The target is an AAA family ATPase from Streptomycetaceae: MTSLTLPAGALCVLIGPPGSGKSTFARKHFKPTEVVSSDFCRALVADDENDQSATGDAFDLLHSITDKRLKRGRLTIIDATNLRAPDRAWLLDRARHRQRPPVAVLFDVPLTTVQAQNAGRDRVVPDHVVRKFHSLLPTVDQLHDEGWPTVHLASALTGPTR

The starting design is a 76-residue minibinder: MDPIERRLLREFRRLFAIARRYRGGYAPDSPDALYDNPELLKTPSFRIYRIAYRLAELVWKPARAYRRARRAAAAR

In silico complex, binder last:
């Protein structure tokens, strides 16, 4: 069993496809006020966390809350897919600008797991879209190359390994 | 901060800010939200968003590589 210990005031970025367990992990380990969720931001701006027409406004809100929390030195957990390098780059730049420790938690789930999740969704997307989500998962080495000094694999944090 | 790295990061921030301005309500938090609404691809605002976002990515790669090389040199 490996416990996650975060530095004070850290920016902790969760990385993984939809349904990879990010929101469950965030809810289990952190206070609701510490978690900035793209789904929740979408719900705040549009009354529907699935309303994709609100995604731009949701991310503007997410970025604003994040920067304000980092300015104040508050532990901040980013609950979004974070599968796109420029979005991770923005978050890392914000942590550096605010002099807060950045931490990445990678939800490296097997493709078969993501495919099974898709089959059980209210909105089933084509398999090539599911494969695209999964193909965007960065490796630990890629995250270190981007400048993340600390990278955790979520699978190593959740197993009974004592 | 090295002057070259500082300039590259400034350009990244400018391009990312342009992308945010033109993102509109349909900018995805995942790579596949565009699949759900292909009419987004037709709007001029979303085309500007995609161009700016792609340019920000292209600037980010050299900035990252330059920073990594400088850190490796300092560690030696």
């Amino acid at each position: 069993m490996t416990s996650l210990t975060l530095p004070a005031g850290a920016l902790c970025v969760l990385i993984g496809p939809p349904g990879s367990g990010k929101s469950t992990f965030a809810r289990k380990h952190f206070k609701p006020t510490e978690v900035v969720s793209s789904d929740f931001c979408r719900a705040l701006v549009a009354d529907d966390e699935n309303d994709q027409s609100a995604t731009g406004d949701a991310f503007d809100l997410l970025h604003s809350i994040t920067d304000k929390r980092l300015k104040r030195g508050r532990l901040t957990i980013i609950d979004a897919t974070n599968l796109r390098a420029p979005d991770r780059a923005w978050l890392l730049d914000r942590a550096r600008h605010r002099q807060r420790p950045p931490v990445a938690v990678l939800f490296d789930v097997p493709l078969t797991t993501v495919q099974a999740q898709n089959a059980g969704r209210d909105r089933v997307v084509p398999d090539h879209v599911v494969r695209k989500f999964h193909s965007l998962l960065p490796t630990v080495d890629q995250l270190h190359d981007e400048g993340w000094p600390t990278v955790h694999l979520a699978s190593a944090l959740t197993g009974p390994t004592r | 901060m090295d002057p070259i790295e500082r300039r590259l990061l400034r350009e990244f921030r400018r391009l990312f800010a342009i992308a945010r301005r033109y993102r509109g309500g349909y900018a995805p938090d995942s790579p596949d939200a565009l699949y759900d609404n292909p009419e987004l691809l037709k709007t001029p605002s979303f085309r500007i968003y995609r161009i700016a976002y792609r340019l920000a990515e292209l600037v980010w790669k050299p900035a990252r590589a330059y920073r990594r090389a400088r850190r490796a040199a300092a560690a030696r």

The site is mostly helical. It includes a target patch around P86, A89 and W90, with D60 and H63 to one side and R96, D145 and E146 to the other. All structures and binding effects here come from computation, not from laboratory measurement.

Each round makes one or more replacements in the parent sequence, the best design up to that point.

## Round 1: Y35N

Y35, in the binder's second helix, rests against target P126 and V129. Is Y35N an improvement or a regression? Neither: predicted binding is on par, and the parent sequence stays. Asparagine only grazes target H128, so the ring's contacts seem dispensable.

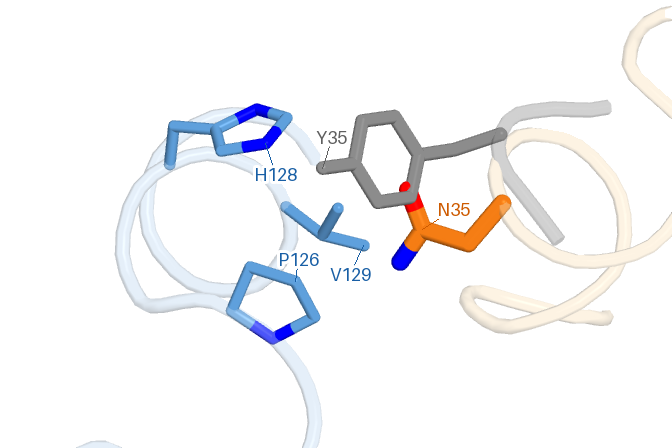
Y35N near target P126, H128 and V129, with the old side chain gray, the new one orange and target residues blue. In every panel, a dashed line is a polar contact in that particular model; some don't hold up in repeat predictions, and the text doesn't count them.

## Round 2: R23E

R23, in the binder's first helix, touches target G56 and forms a salt bridge with D60. Does R23E affect binding? It seems to: predicted binding weakens, and the binder has no reliable placement. Glutamate probably turns the attraction to target D60 into repulsion.

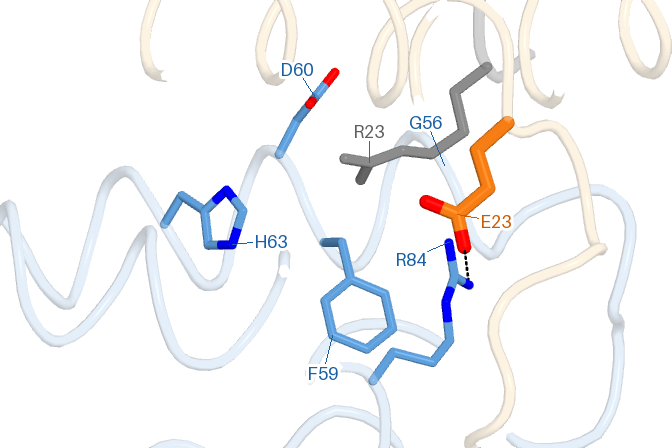
R23E with target G56, F59, D60, H63 and R84.

## Round 3: F16Y/L34H

Binder F16, in the first helix, nestles against target H63, P86 and W90, while L34, in the second, has no lasting contact. Is F16Y/L34H a stronger or weaker binder? Stronger, by prediction, and both replacements enter the parent sequence.

Y16 keeps the ring contacts and adds a hydrogen bond to target D87, and binder R20 gains one to H63. H34 still makes no stable contact. The new hydroxyl is a plausible explanation, though neither replacement is tried alone.

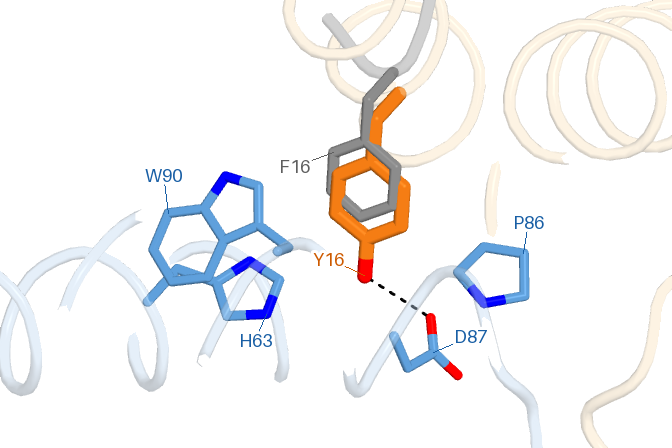
F16Y among target H63, P86, D87 and W90.

## Round 4: Y16K/R68V

Binder Y16 holds those contacts, and R68, in the fourth helix, forms a salt bridge with target D145. Does Y16K/R68V make a better binder? No, it is predicted to be far worse, with no dependable docking. Losing the ring, the salt bridge or both could be responsible.

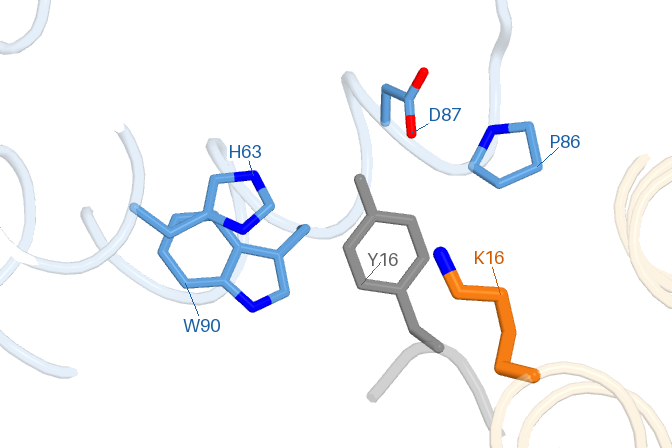
Y16K with target H63, P86, D87 and W90.

## Round 5: R64E

R64, in the binder's fourth helix, lies against target D145 and E146. Does R64E loosen the hold on the target? No, the modelled hold becomes firmer, and E64 joins the parent sequence.

Glutamate forms a salt bridge with target R96 and touches E146 and G147. Binder W60 also gains contact with target D93 and a hydrogen bond to the E146 backbone. Despite the acidic neighbours, R96 appears to be the charge worth pairing with here.

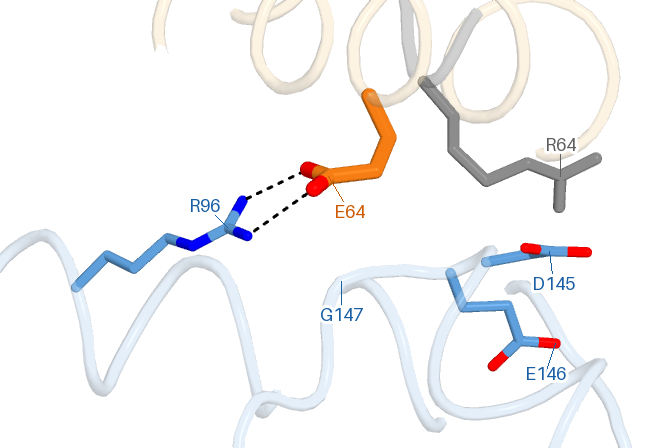
R64E beside target R96, D145, E146 and G147.

## Round 6: A63L/E64R

Binder A63 has no persistent target contact, while its neighbour E64 pairs with target R96. If built, would A63L/E64R beat the parent sequence? Probably not; it is predicted to fall short.

L63 finds no partner, R64 pairs with target E146 instead, and the binder shifts. Giving up the R96 bridge is a likely cost, but the leucine's share is unknown.

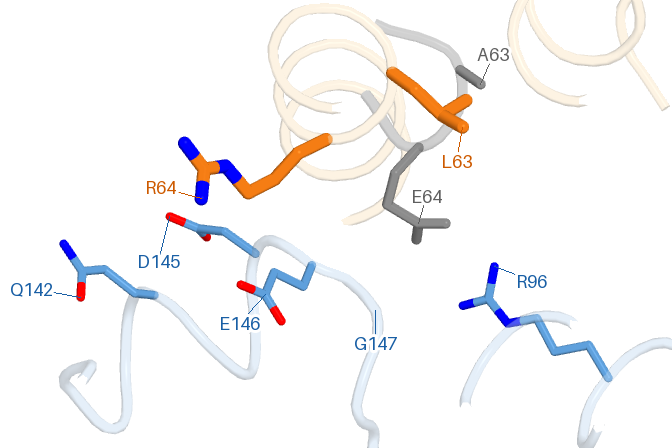
E64R and A63L with target R96, Q142, D145, E146 and G147.

## Round 7: R68Y

Binder R68 touches target D145 and hydrogen-bonds to its backbone. Does R68Y move binding forward or back? Back, in the prediction. Tyrosine makes no lasting contact, and binder E64 loses touch with target G147. A flexible, positive side chain seems better suited to this acidic edge.

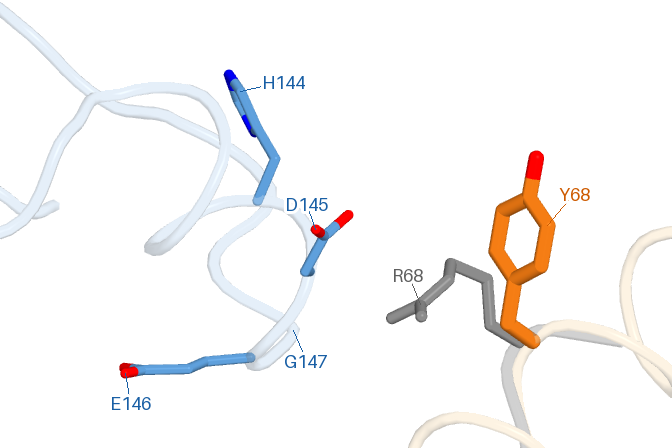
R68Y near target H144, D145, E146 and G147.

## Round 8: W60Y

W60, in the binder's fourth helix, covers target A89, L92 and D93 and hydrogen-bonds to the E146 backbone. Does W60Y change binding? Apparently so: computed binding weakens. Tyrosine keeps A89 and the hydrogen bond but loses L92 and D93, suggesting that tryptophan's broader ring matters.

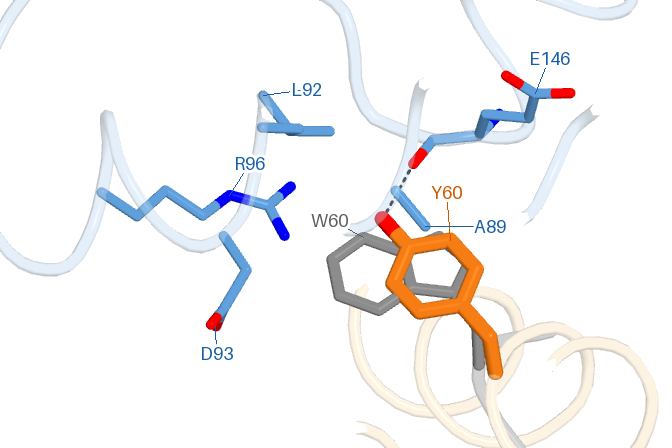
W60Y with target A89, L92, D93, R96 and E146.

## Round 9: R67W

R67, further along that binder helix, lies against target R96 despite their like charges. Is R67W stronger or weaker than the parent sequence? It is predicted to be weaker.

Tryptophan reaches target R96, E146 and G147, but binder W60 loses L92 and D93, and binder E57 loses A85. The added bulk may unseat its neighbours, outweighing any relief from repulsion.

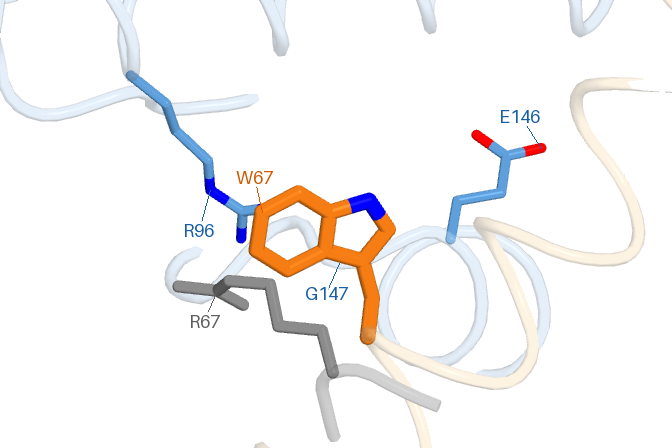
R67W beside target R96, E146 and G147.

## Round 10: F12K/Y53E

Binder F12, in the first helix, sits against target A89 and W90. Y53, in the fourth, touches target R84, P86 and D87, hydrogen-bonding to the last. Does F12K/Y53E improve the binder? No, the prediction is far worse, and no convincing arrangement emerges. Charges probably substitute poorly for rings on this patch, although the two effects cannot be separated.

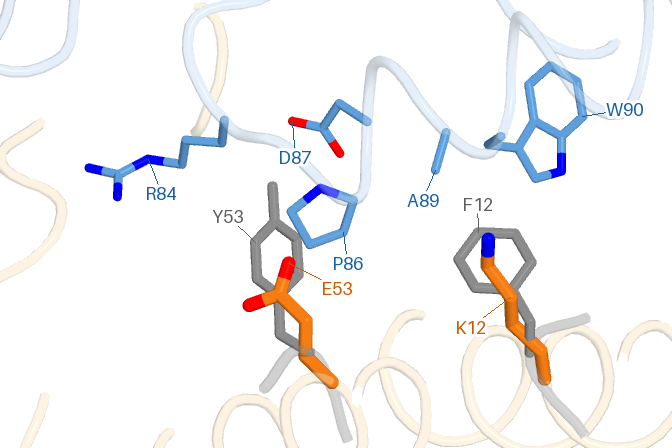
Y53E and F12K overlaid on the parent's pose, with target R84, P86, D87, A89 and W90.

## Round 11: E57Q/R67N

In the binder's fourth helix, E57 touches target A85 and P86, and R67 meets R96. Does E57Q/R67N reduce the binder's grip? Yes, the predicted grip is greatly reduced.

Q57 keeps only P86, and N67 hydrogen-bonds to the target D145 backbone. The binder shifts and its W60 loses target L92. Either replacement could drive the rearrangement.

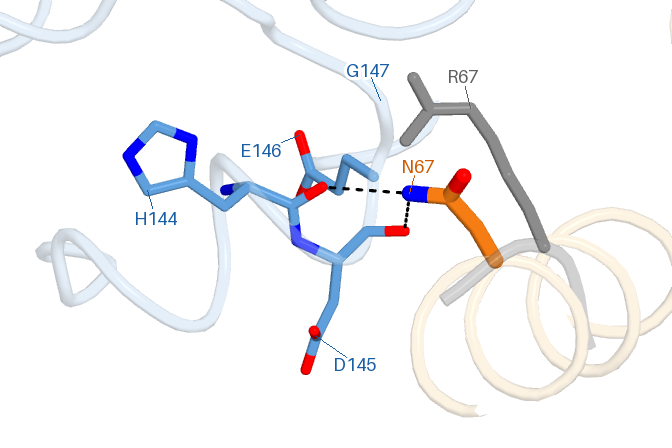
R67N with target H144, D145, E146 and G147, the old binder overlaid on the new pose.

## Round 12: Y16P

Binder Y16 contacts target H63, P86 and W90 and hydrogen-bonds to D87. Would Y16P outdo the parent sequence? Probably not; it is expected to fall far short, with its position on the target uncertain. Proline removes the aromatic ring and hydroxyl, and may also distort the first helix.

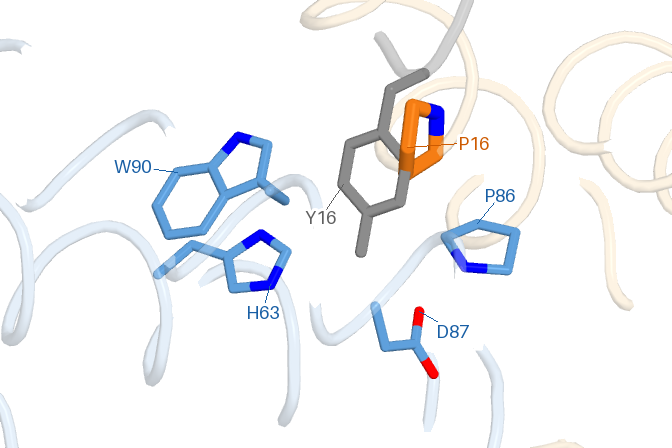
Y16P among target H63, P86, D87 and W90.

## Round 13: W60H/E64R

Binder W60 spans target A89, L92 and D93, while E64 pairs with R96. Is W60H/E64R an improvement or a regression? A large regression in predicted binding.

H60 touches target A89 and E146 without the backbone hydrogen bond, R64 pairs with D145, and the binder moves. Both the smaller ring and the reversed charge may contribute.

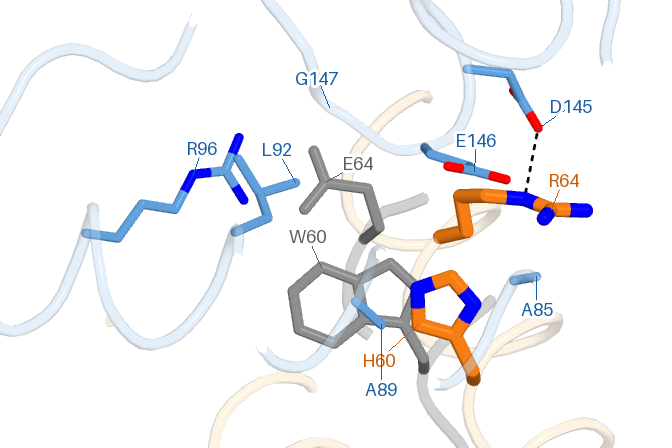
W60H and E64R with target A85, A89, L92, R96, D145, E146 and G147.

## Round 14: F12L

Binder F12 leans on target A89 and W90. Does F12L make a difference? It seems to: modelled binding weakens sharply, and the complex has no trustworthy geometry. Leucine is still hydrophobic, so the position probably needs the size or flat face of phenylalanine.

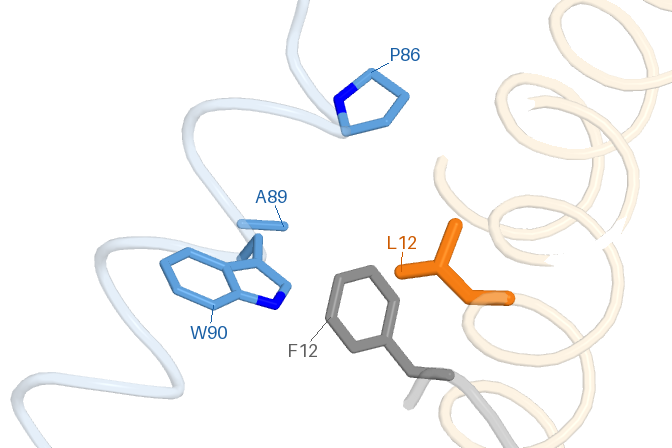
F12L near target P86, A89 and W90.

## Round 15: F12A

F12A trims that same binder ring, against target A89 and W90, to a methyl group. Is the variant stronger or weaker? Far weaker by prediction, again without a reliable placement. Together with the leucine result, this points to a need for an aromatic ring.

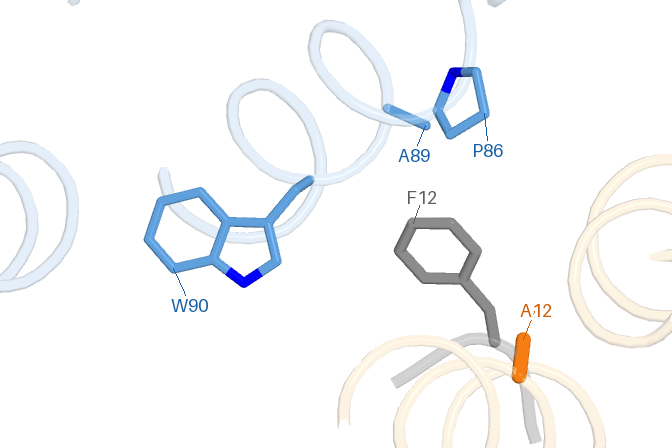
F12A overlaid on the parent's pose, with target P86, A89 and W90.

## Round 16: S30I

S30, in the loop after the binder's first helix, hydrogen-bonds to target R84. Does S30I make a better binder? Yes, the prediction improves, and I30 enters the parent sequence.

Isoleucine gives up that bond and settles against target T55. Binder G25 gains a backbone-to-backbone hydrogen bond with T55, while binder R23 gains one to the G56 backbone and regains its D60 salt bridge. The nonpolar contact may help seat the whole loop.

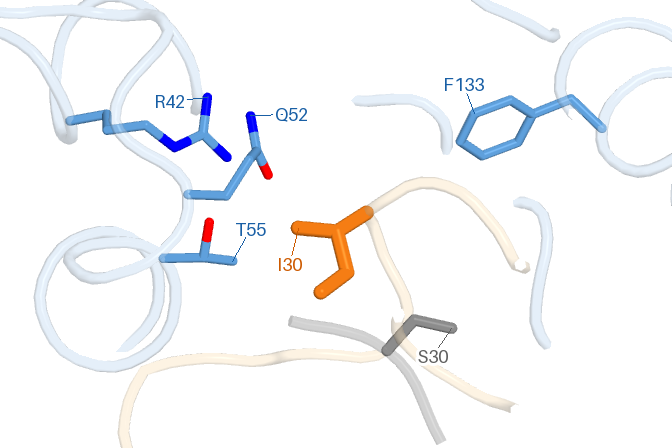
S30I with target R42, Q52, T55 and F133, the old binder overlaid on the new pose.

## Round 17: G25P/E64R

Binder G25 makes that backbone bond to target T55, and E64 pairs with target R96. Does G25P/E64R loosen the hold? Yes, the computed hold is much weaker.

Proline has no backbone NH to donate and only brushes target Q52, S53, T55 and G56. R64 touches E146 but loses the R96 bridge. With both changed, proline's own cost is unclear.

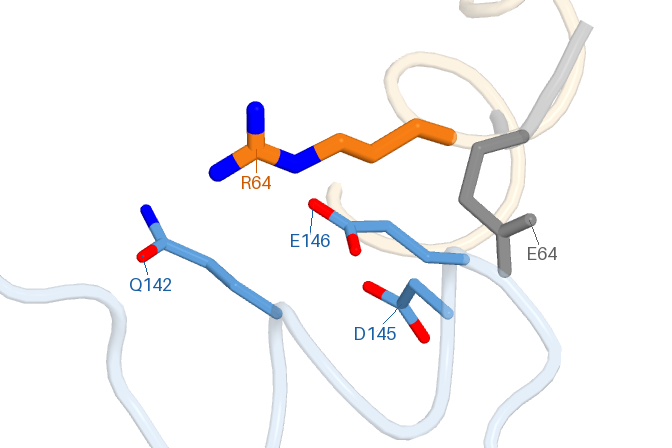
E64R with target Q142, D145 and E146, the old binder overlaid on the new pose.

## Round 18: E64R

Binder E64 bridges to target R96 and touches E146 and G147. Would E64R alone beat the parent sequence? Probably not; it is predicted to fall far short.

Arginine hydrogen-bonds to the backbone of target D145 and E146, but the R96 bridge is gone. Farther away, binder R23 and G25 lose their bonds to target D60, G56 and T55. The reversal is therefore costly by itself, and may account for much of the loss in the paired variants.

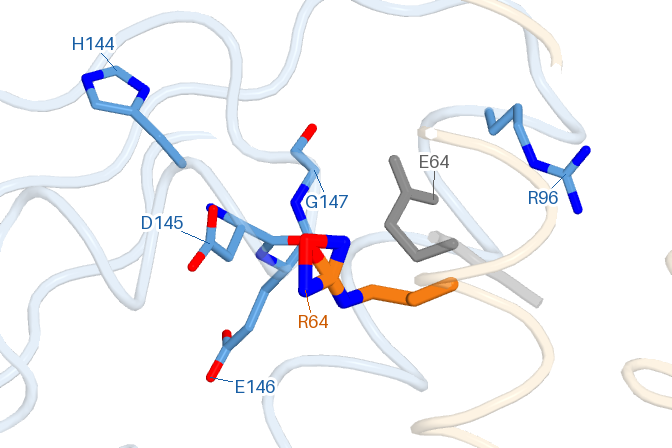
E64R beside target R96, H144, D145, E146 and G147.

## What the target wants

The best design carries F16Y/S30I/L34H/R64E and is predicted to bind far better than the start, with a confidently modelled interface: MDPIERRLLREFRRLYAIARRYRGGYAPDIPDAHYDNPELLKTPSFRIYRIAYRLAELVWKPAEAYRRARRAAAAR

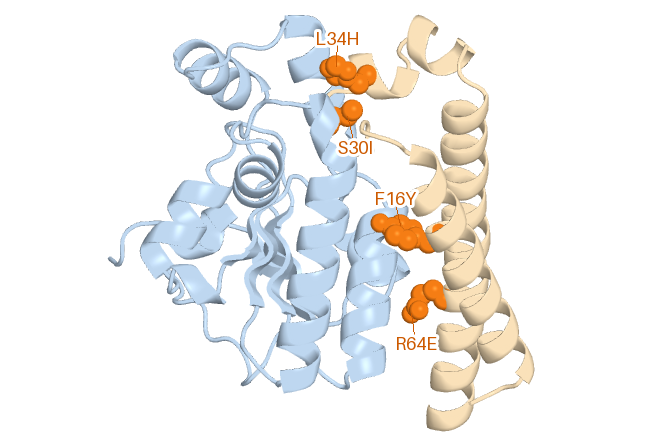
The final complex, with the target pale blue, the binder pale orange and side chains that differ from the start as orange spheres.

The predictions favor aromatic rings around target P86, A89 and W90: phenylalanine at binder position 12, tyrosine at 16 and tryptophan at 60. Binder Y53 also sits here and, like Y16, hydrogen-bonds to target D87, though it is never replaced alone.

Around that core, they favor glutamate at binder position 64 facing target R96, and arginines at 23 and 68 facing target D60 and D145. In the binder's loop, isoleucine at 30 suits target T55, with G25 supplying a backbone bond. Binder position 35 tolerates asparagine.

The changes to avoid, on these predictions, are smaller side chains at binder positions 12 and 60, proline at 16, glutamate at 23, arginine at 64, tryptophan at 67 and tyrosine at 68.